Substitutions in a nanobody against a tetratricopeptide repeat protein

The target is a tetratricopeptide repeat protein from Rotaria magnacalcarata.

Target sequence: MEDWSSELPFYKKSLEIALKCYPSDHYNLSKLYSSVATMYQTLEDYSSGLPFHEKALEILQKIKPSNNAELFAAYIHISGIYFKLGEDSTGMLFVERVIELQPESLPEDHPFQILRQHFASLREKS

Starting nanobody, numbered sequentially along the chain: EVQLVESGGGLVQPGGSLRLSCAASGGTISNYPIGWFRQAPGKEREFVAAISQLLDFTAYADSVKGRFTISADNSKNTAYLQMNSLKPEDTAVYYCAKVDYDGGYDWGQGTLVTVSS

The two are predicted to dock like this:
Amino acid sequence: MEDWSSELPFYKKSLEIALKCYPSDHYNLSKLYSSVATMYQTLEDYSSGLPFHEKALEILQKIKPSNNAELFAAYIHISGIYFKLGEDSTGMLFVERVIELQPESLPEDHPFQILRQHFASLREKS
Amino acid sequence: EVQLVESGGGLVQPGGSLRLSCAASGGTISNYPIGWFRQAPGKEREFVAAISQLLDFTAYADSVKGRFTISADNSKNTAYLQMNSLKPEDTAVYYCAKVDYDGGYDWGQGTLVTVSS
Repeated sequence: MEDWSSELPFYKKSLEIALKCYPSDHYNLSKLYSSVATMYQTLEDYSSGLPFHEKALEILQKIKPSNNAELFAAYIHISGIYFKLGEDSTGMLFVERVIELQPESLPEDHPFQILRQHFASLREKS
Repeated sequence: EVQLVESGGGLVQPGGSLRLSCAASGGTISNYPIGWFRQAPGKEREFVAAISQLLDFTAYADSVKGRFTISADNSKNTAYLQMNSLKPEDTAVYYCAKVDYDGGYDWGQGTLVTVSS
């Protein structure tokens, strides 16, 4: 078992410094938010990690041109976290975003593309 | 950052079984989709199977469905591919890959599976 709890303060400090150095919508901040969120996710502390995933998504939505693969990944992570928290209707809202997004930069056999098709097929049968 | 090491490949007769392992270090596999891919001589790398523990999701290529099973053991930080009813067409170098949060891949070095009578 890796000890992510000892590394988390260093990543949060890096984020604190980056917030002083970058505009609040800078791409590099989205990567740091995602790193912190992933560490909370590893600790199974989904409620603490969720705001960091959502901040990363907020930044990715503002960046032009958009990177649909990164948006797809953010929607997938956030939906999964809401399901883990038992908030199924909110999780399904993000699944809807996954289905609507066309991550054309990813090959058709990419796990994200396969997952998108899976959710789309489930929605059609409901 | 995350390193993946495949093992368990070898020579097996048609109809036989092998279990491949993908041990990860420098990161936790439970947070990311893990995929198995294979590359036969003279062919492009192709998808075999994927697992996402976060979304409780598995998927398989049609050519291996019913014969291969992907799984994971978080206590060992390892993903597995159980390959049953092996055919000569399954001969390939098998790679595991972690799918990063930006959709990119981190690849292992591969393990050779040869299915021959």

All structures and outcomes here come from prediction, and none has been measured.

What does Tyr101Phe do in the binder's CDR3? The mutant is superior by the score and becomes the best design so far. Tyrosine lies against target Ser34 and His77, whereas phenylalanine meets Ala73 and Ile76, so losing the hydroxyl may suit the ring to a less polar patch. Binder Phe47 and Ala59 also gain contacts with target Pro111 and Ile114, respectively.

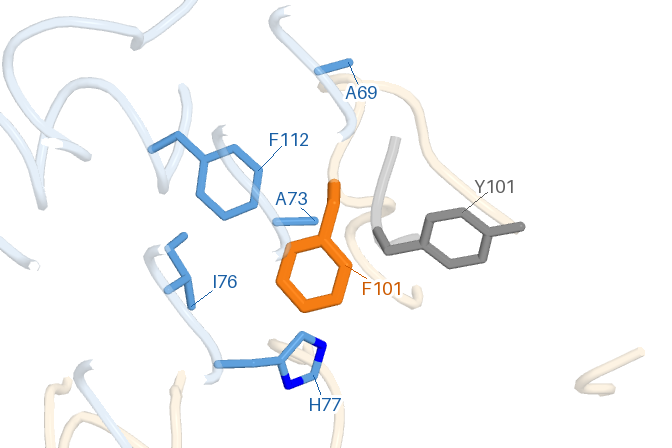
Tyr101Phe, with the old side chain gray, the new one orange and target residues, including Ala73, Ile76 and His77, blue. Dashes in these pictures mark polar contacts in a single prediction; some don't hold up in repeat predictions, and the text doesn't count them.

How does Phe57Gly in CDR2 fare? It is far inferior by the score. The phenylalanine covers target Ile114, Leu115 and His118, and with glycine no reliable binding arrangement is predicted. The ring probably anchors the loop to this helix.

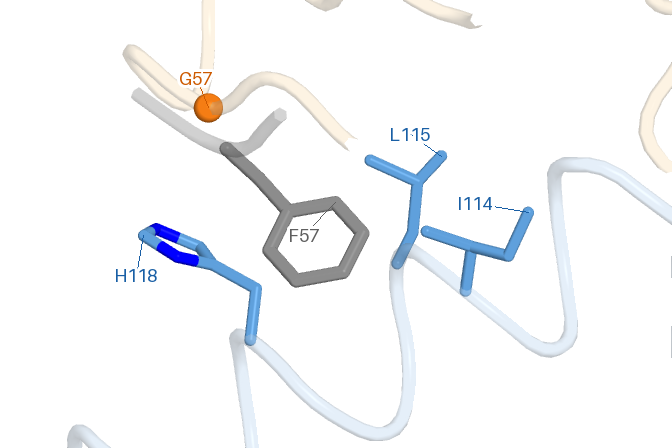
Phe57Gly beside target Ile114, Leu115 and His118.

What comes of Leu55Ser, also in CDR2? By the score, this mutant is far inferior. Leucine sits among target Ile76, Phe83, Leu115 and Phe119, a hydrophobic cluster that a small polar serine presumably cannot fill, and the binder's placement becomes uncertain.

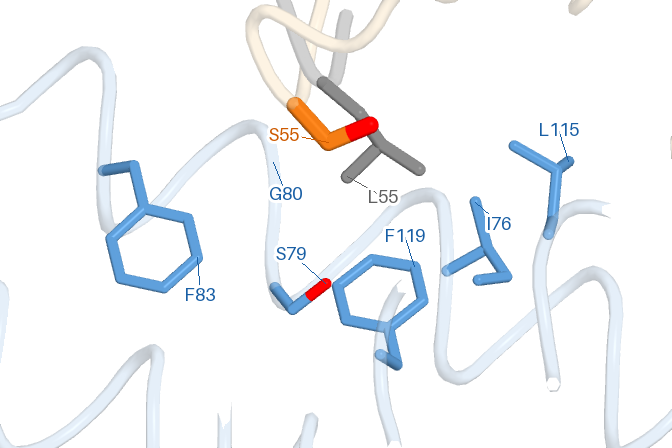
Leu55Ser with target Ile76, Phe83, Leu115 and Phe119.

How does Ser30Arg in CDR1 compare? It too is far inferior. Serine has no consistent target partner, yet with arginine the complex cannot be modelled confidently. The contacts do not explain this, though added bulk or charge could matter.

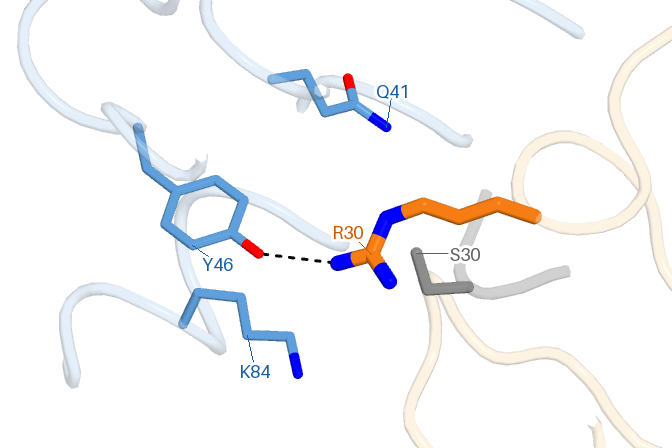
Ser30Arg near target Gln41, Tyr46 and Lys84.

What is the effect of Gly26Ala in CDR1? The mutant is about level by the score, and Gly26 stays. Neither the glycine in the best design so far nor the alanine engages the target steadily, so an extra methyl group seems to matter little.

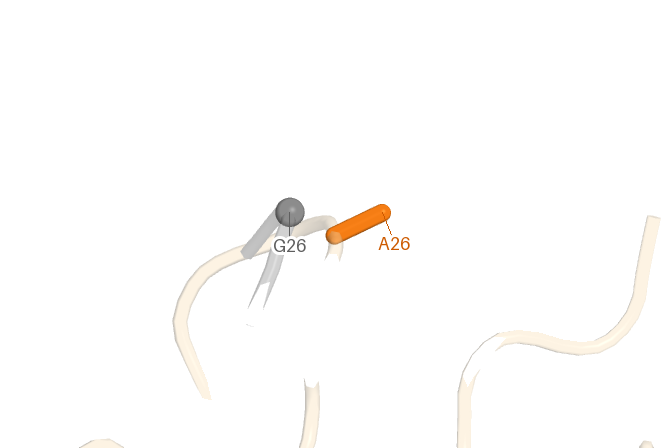
Gly26Ala, with no target residue near enough to draw.

What happens with Ser52Phe in CDR2? It is far superior by the score and is carried forward. Serine makes no lasting contact, while phenylalanine reaches target Pro111, Phe112 and Leu115, and binder Leu54 and Leu55 extend their packing. Burying this nonpolar surface apparently outweighs the loss of hydrogen bonds to target Gln41, Thr42 and Lys84.

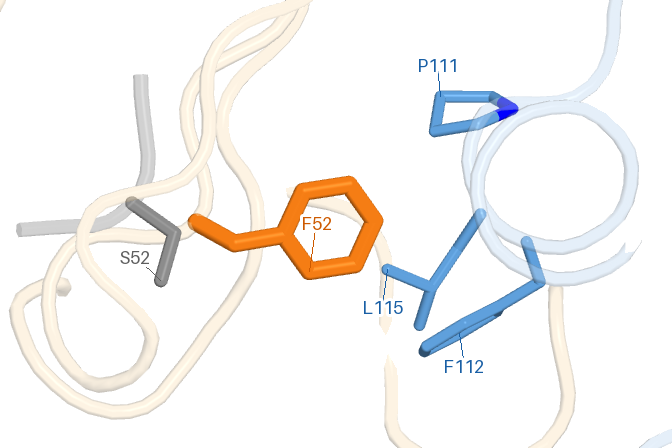
Ser52Phe with target Pro111, Phe112 and Leu115.

Where does Tyr105Met in CDR3 leave the design? The mutant is inferior to the best design so far. Both side chains touch target His110 and Pro111, but the binder shifts, its Pro33 leaving target Phe112 and its Leu54 leaving target Ile76. A flat ring may fix the orientation better than a flexible chain.

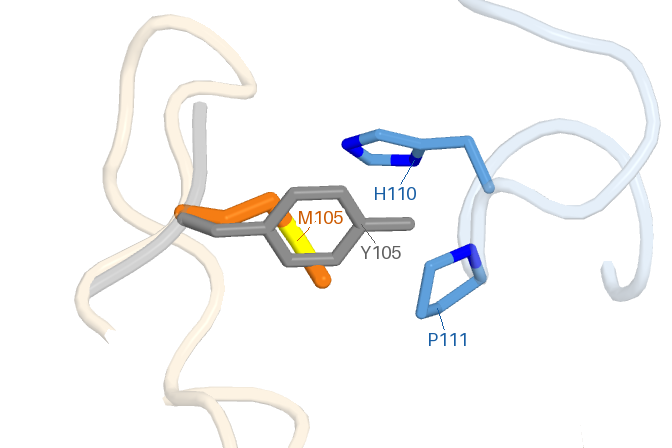
Tyr105Met beside target His110 and Pro111.

How does Phe57His turn out in CDR2? By the score it is inferior. Histidine keeps phenylalanine's contacts with target Leu115 and His118, so the difference may lie in its smaller, more polar ring being a poorer partner for leucine.

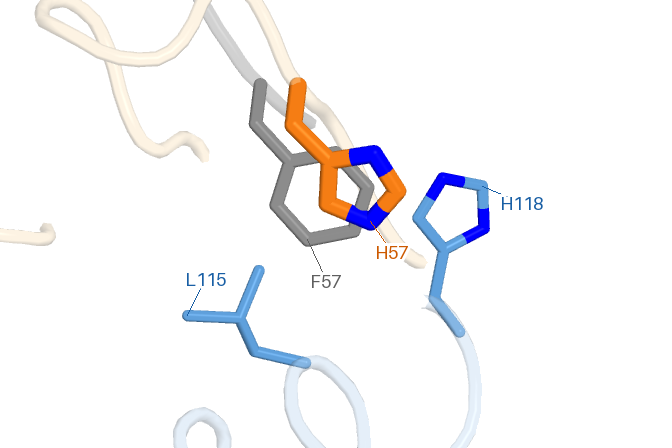
Phe57His beside target Leu115 and His118.

What about Leu54Tyr in the same loop? This substitution is inferior as well. Tyrosine rests on target Ile76 and His77 just as leucine does. The larger side chain finds no new partner, and the contacts leave the decline unexplained.

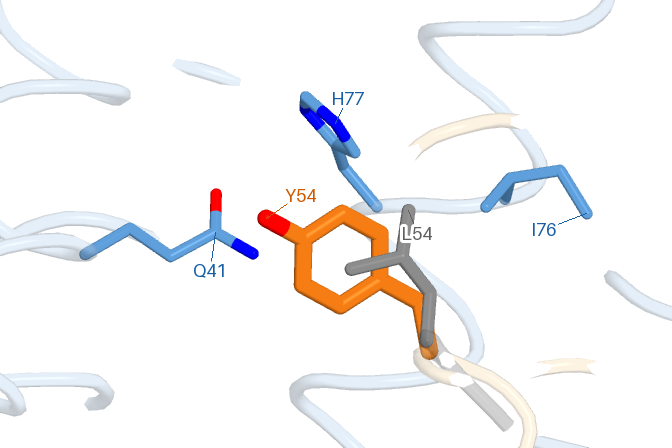
Leu54Tyr near target Gln41, Ile76 and His77.

What do Phe52Leu in CDR2 and Asp102Ser in CDR3 do together? The pair is inferior by the score. Binder position 52 trades target Pro111, Phe112 and Leu115 for Ile76, while position 102 only grazes the target before and after. Losing the ring is a plausible cause, but the two effects cannot be separated.

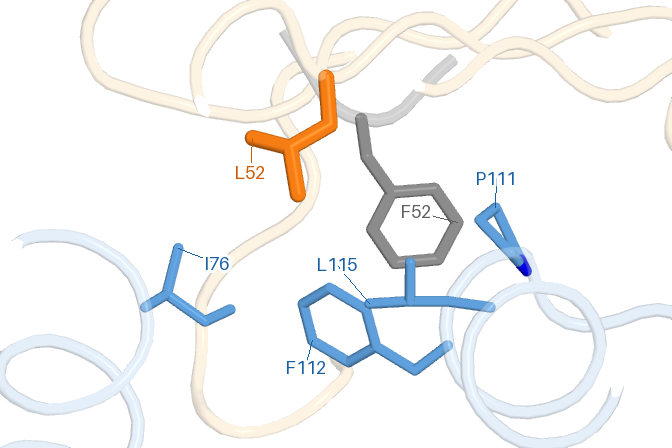
Phe52Leu with target Ile76, Pro111, Phe112 and Leu115.

How does the design respond to Leu54Asn? The result is inferior by the score. Asparagine retains target Ile76 but loses His77, and its polar amide probably suits the isoleucine less well than leucine's hydrocarbon does.

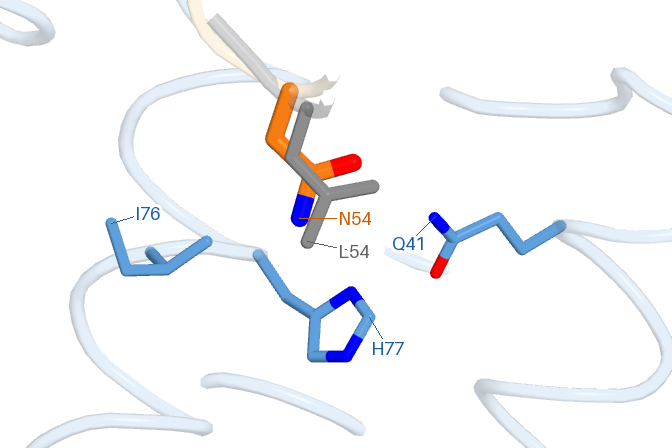
Leu54Asn near target Gln41, Ile76 and His77.

And what of Leu54Pro? It is also inferior. Proline keeps target Ile76 and gives up His77, while binder Phe52 leaves target Pro111 and picks up Phe72 and Ile76. The constrained backbone may reshape CDR2.

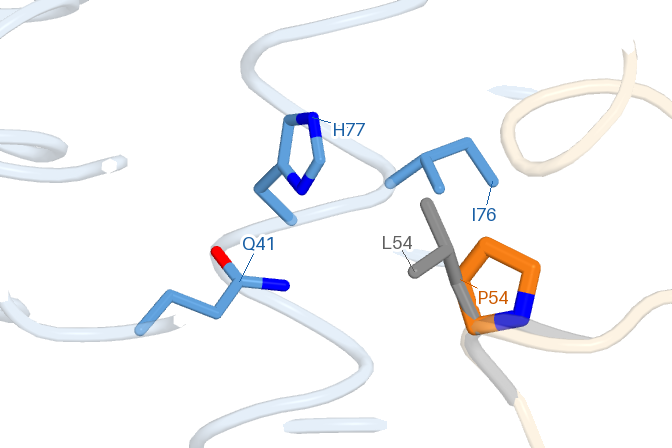
Leu54Pro with target Gln41, Ile76 and His77.

What does Val99Pro do in CDR3? By the score, the mutant is far inferior. Proline adds target His110 to valine's partners, Pro111 and Phe112. However, the backbone of binder Gly103 loses its hydrogen bond to that histidine, and binder Leu55 parts from target Ile76 and Val95. A local gain seems to cost the fit elsewhere.

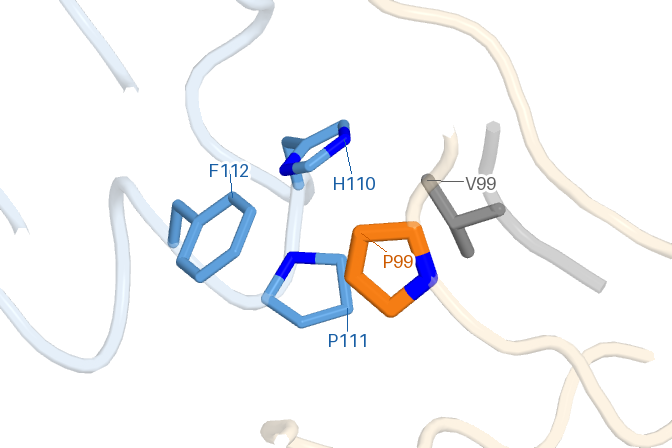
Val99Pro beside target His110, Pro111 and Phe112.

How does Phe52Pro fare in CDR2? It is far inferior to the best design so far. Of the ring's target partners only Leu115 remains, and binder Leu54 and Leu55 lose target His77 and Ile76, respectively. Proline probably lacks the reach to cover target Pro111 and Phe112, and may distort the loop.

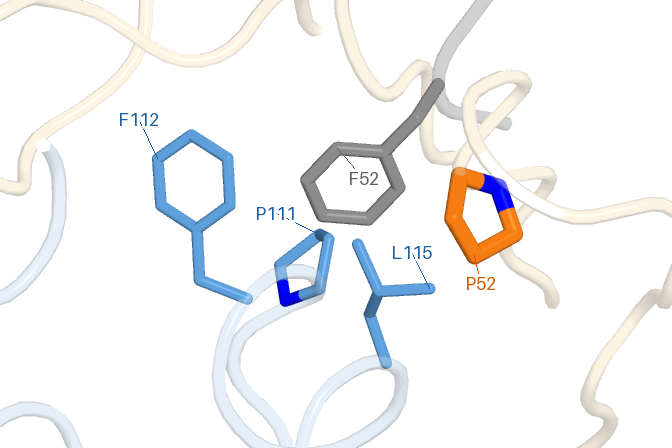
Phe52Pro with target Pro111, Phe112 and Leu115.

What follows from Asp102Tyr in CDR3? The score marks it as inferior. Aspartate and tyrosine both merely brush target Gln102 and Pro103, so the ring adds no real packing, and the contacts offer no clear reason for the drop.

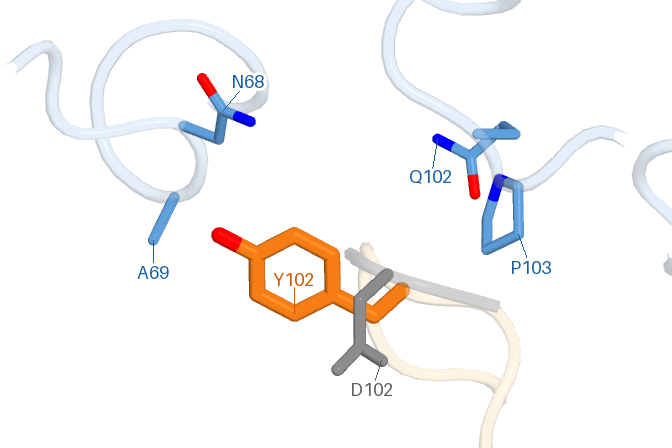
Asp102Tyr near target Asn68, Ala69, Gln102 and Pro103.

What if Phe52Leu is paired with Asp100Phe in CDR3? This mutant is far inferior by the score. Leucine again meets target Ile76 in place of Pro111, Phe112 and Leu115, while either residue at binder position 100 hardly reaches target Phe112. Both mutants containing Leu52 suggest that the ring matters, though neither isolates that substitution.

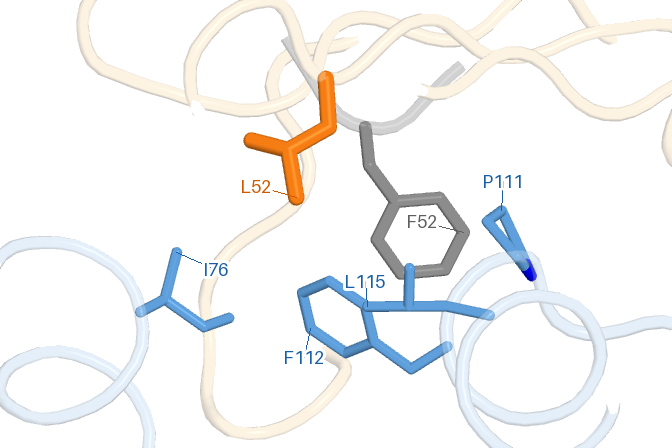
Phe52Leu near target Ile76, Pro111, Phe112 and Leu115.

How do Asn31Met in CDR1 and Phe101His in CDR3 perform together? They are superior by the score, and both are kept. Methionine exchanges asparagine's hydrogen bond to target His77 for packing against Phe72, Ala73 and His77. Histidine preserves phenylalanine's contacts with target Asn68, Ala69 and Phe72, along with the backbone hydrogen bond to Gln102. The added nonpolar contact may help, but neither substitution can be credited alone.

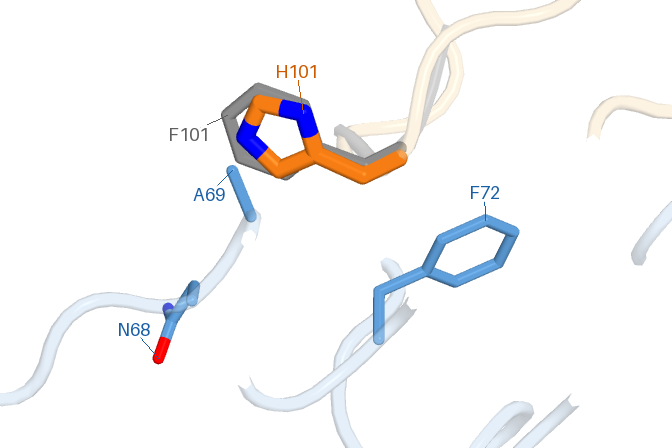
Phe101His beside target Asn68, Ala69 and Phe72.

What results from Leu54Ile with Phe57Gln in CDR2? The combination is far inferior by the score. Where leucine presses on target Ile76 and His77, isoleucine only skims Ile76, Ser79 and Gly80. Glutamine keeps target His118 but loses Ile114 and Leu115. Either loss of hydrophobic packing could contribute.

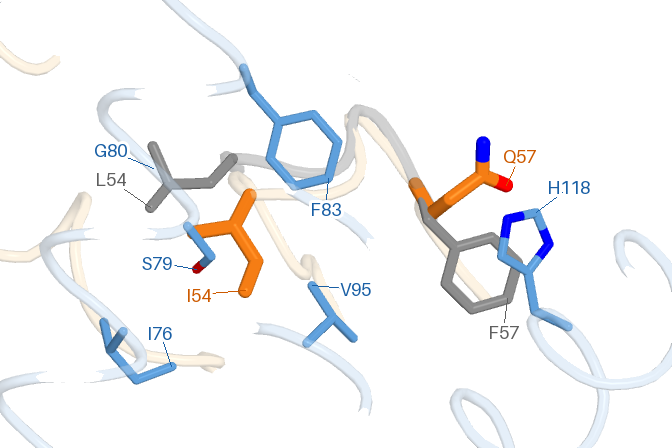
Leu54Ile and Phe57Gln with target Ile76, Ser79, Gly80 and His118.

The best design overall carries Asn31Met, Ser52Phe and Tyr101His, and by the score it is far superior to the start, with a confidently predicted interface.

Final sequence: EVQLVESGGGLVQPGGSLRLSCAASGGTISMYPIGWFRQAPGKEREFVAAIFQLLDFTAYADSVKGRFTISADNSKNTAYLQMNSLKPEDTAVYYCAKVDHDGGYDWGQGTLVTVSS

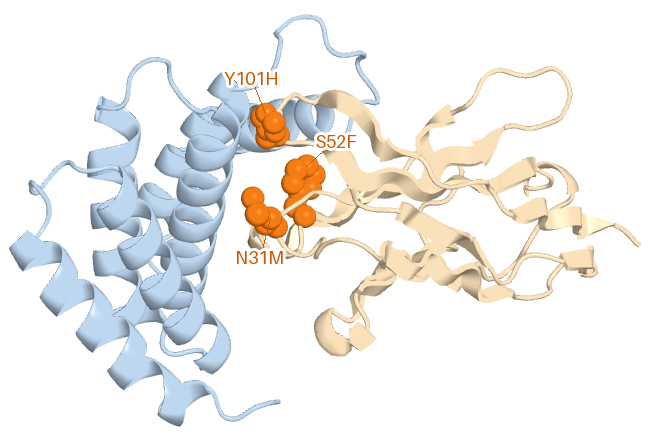
The final complex, with the target pale blue, the binder pale orange and side chains that differ from the start as orange spheres.

Against this target, the predictions favor a hydrophobic CDR2. Binder Phe52 covers target Pro111, Phe112 and Leu115, binder Leu55 sits among target Ile76, Phe83, Val95 and Leu115, and binder Phe57 lies along target Ile114, Leu115 and His118. At binder position 54, against target Ile76 and His77, leucine is preferred to tyrosine, asparagine and proline.

Elsewhere in the binder, they favor Val99 and an aromatic Tyr105 on the target loop from His110 to Phe112, and a nonpolar Met31 together with a ring at position 101 around target Phe72. CDR3 backbone hydrogen bonds to target Gln102 and His110 complete the modelled fit. The predictions disfavor small or polar side chains at binder positions 52, 55 and 57, proline at 52, 54 or 99, arginine at 30, tyrosine at 102 and methionine at 105.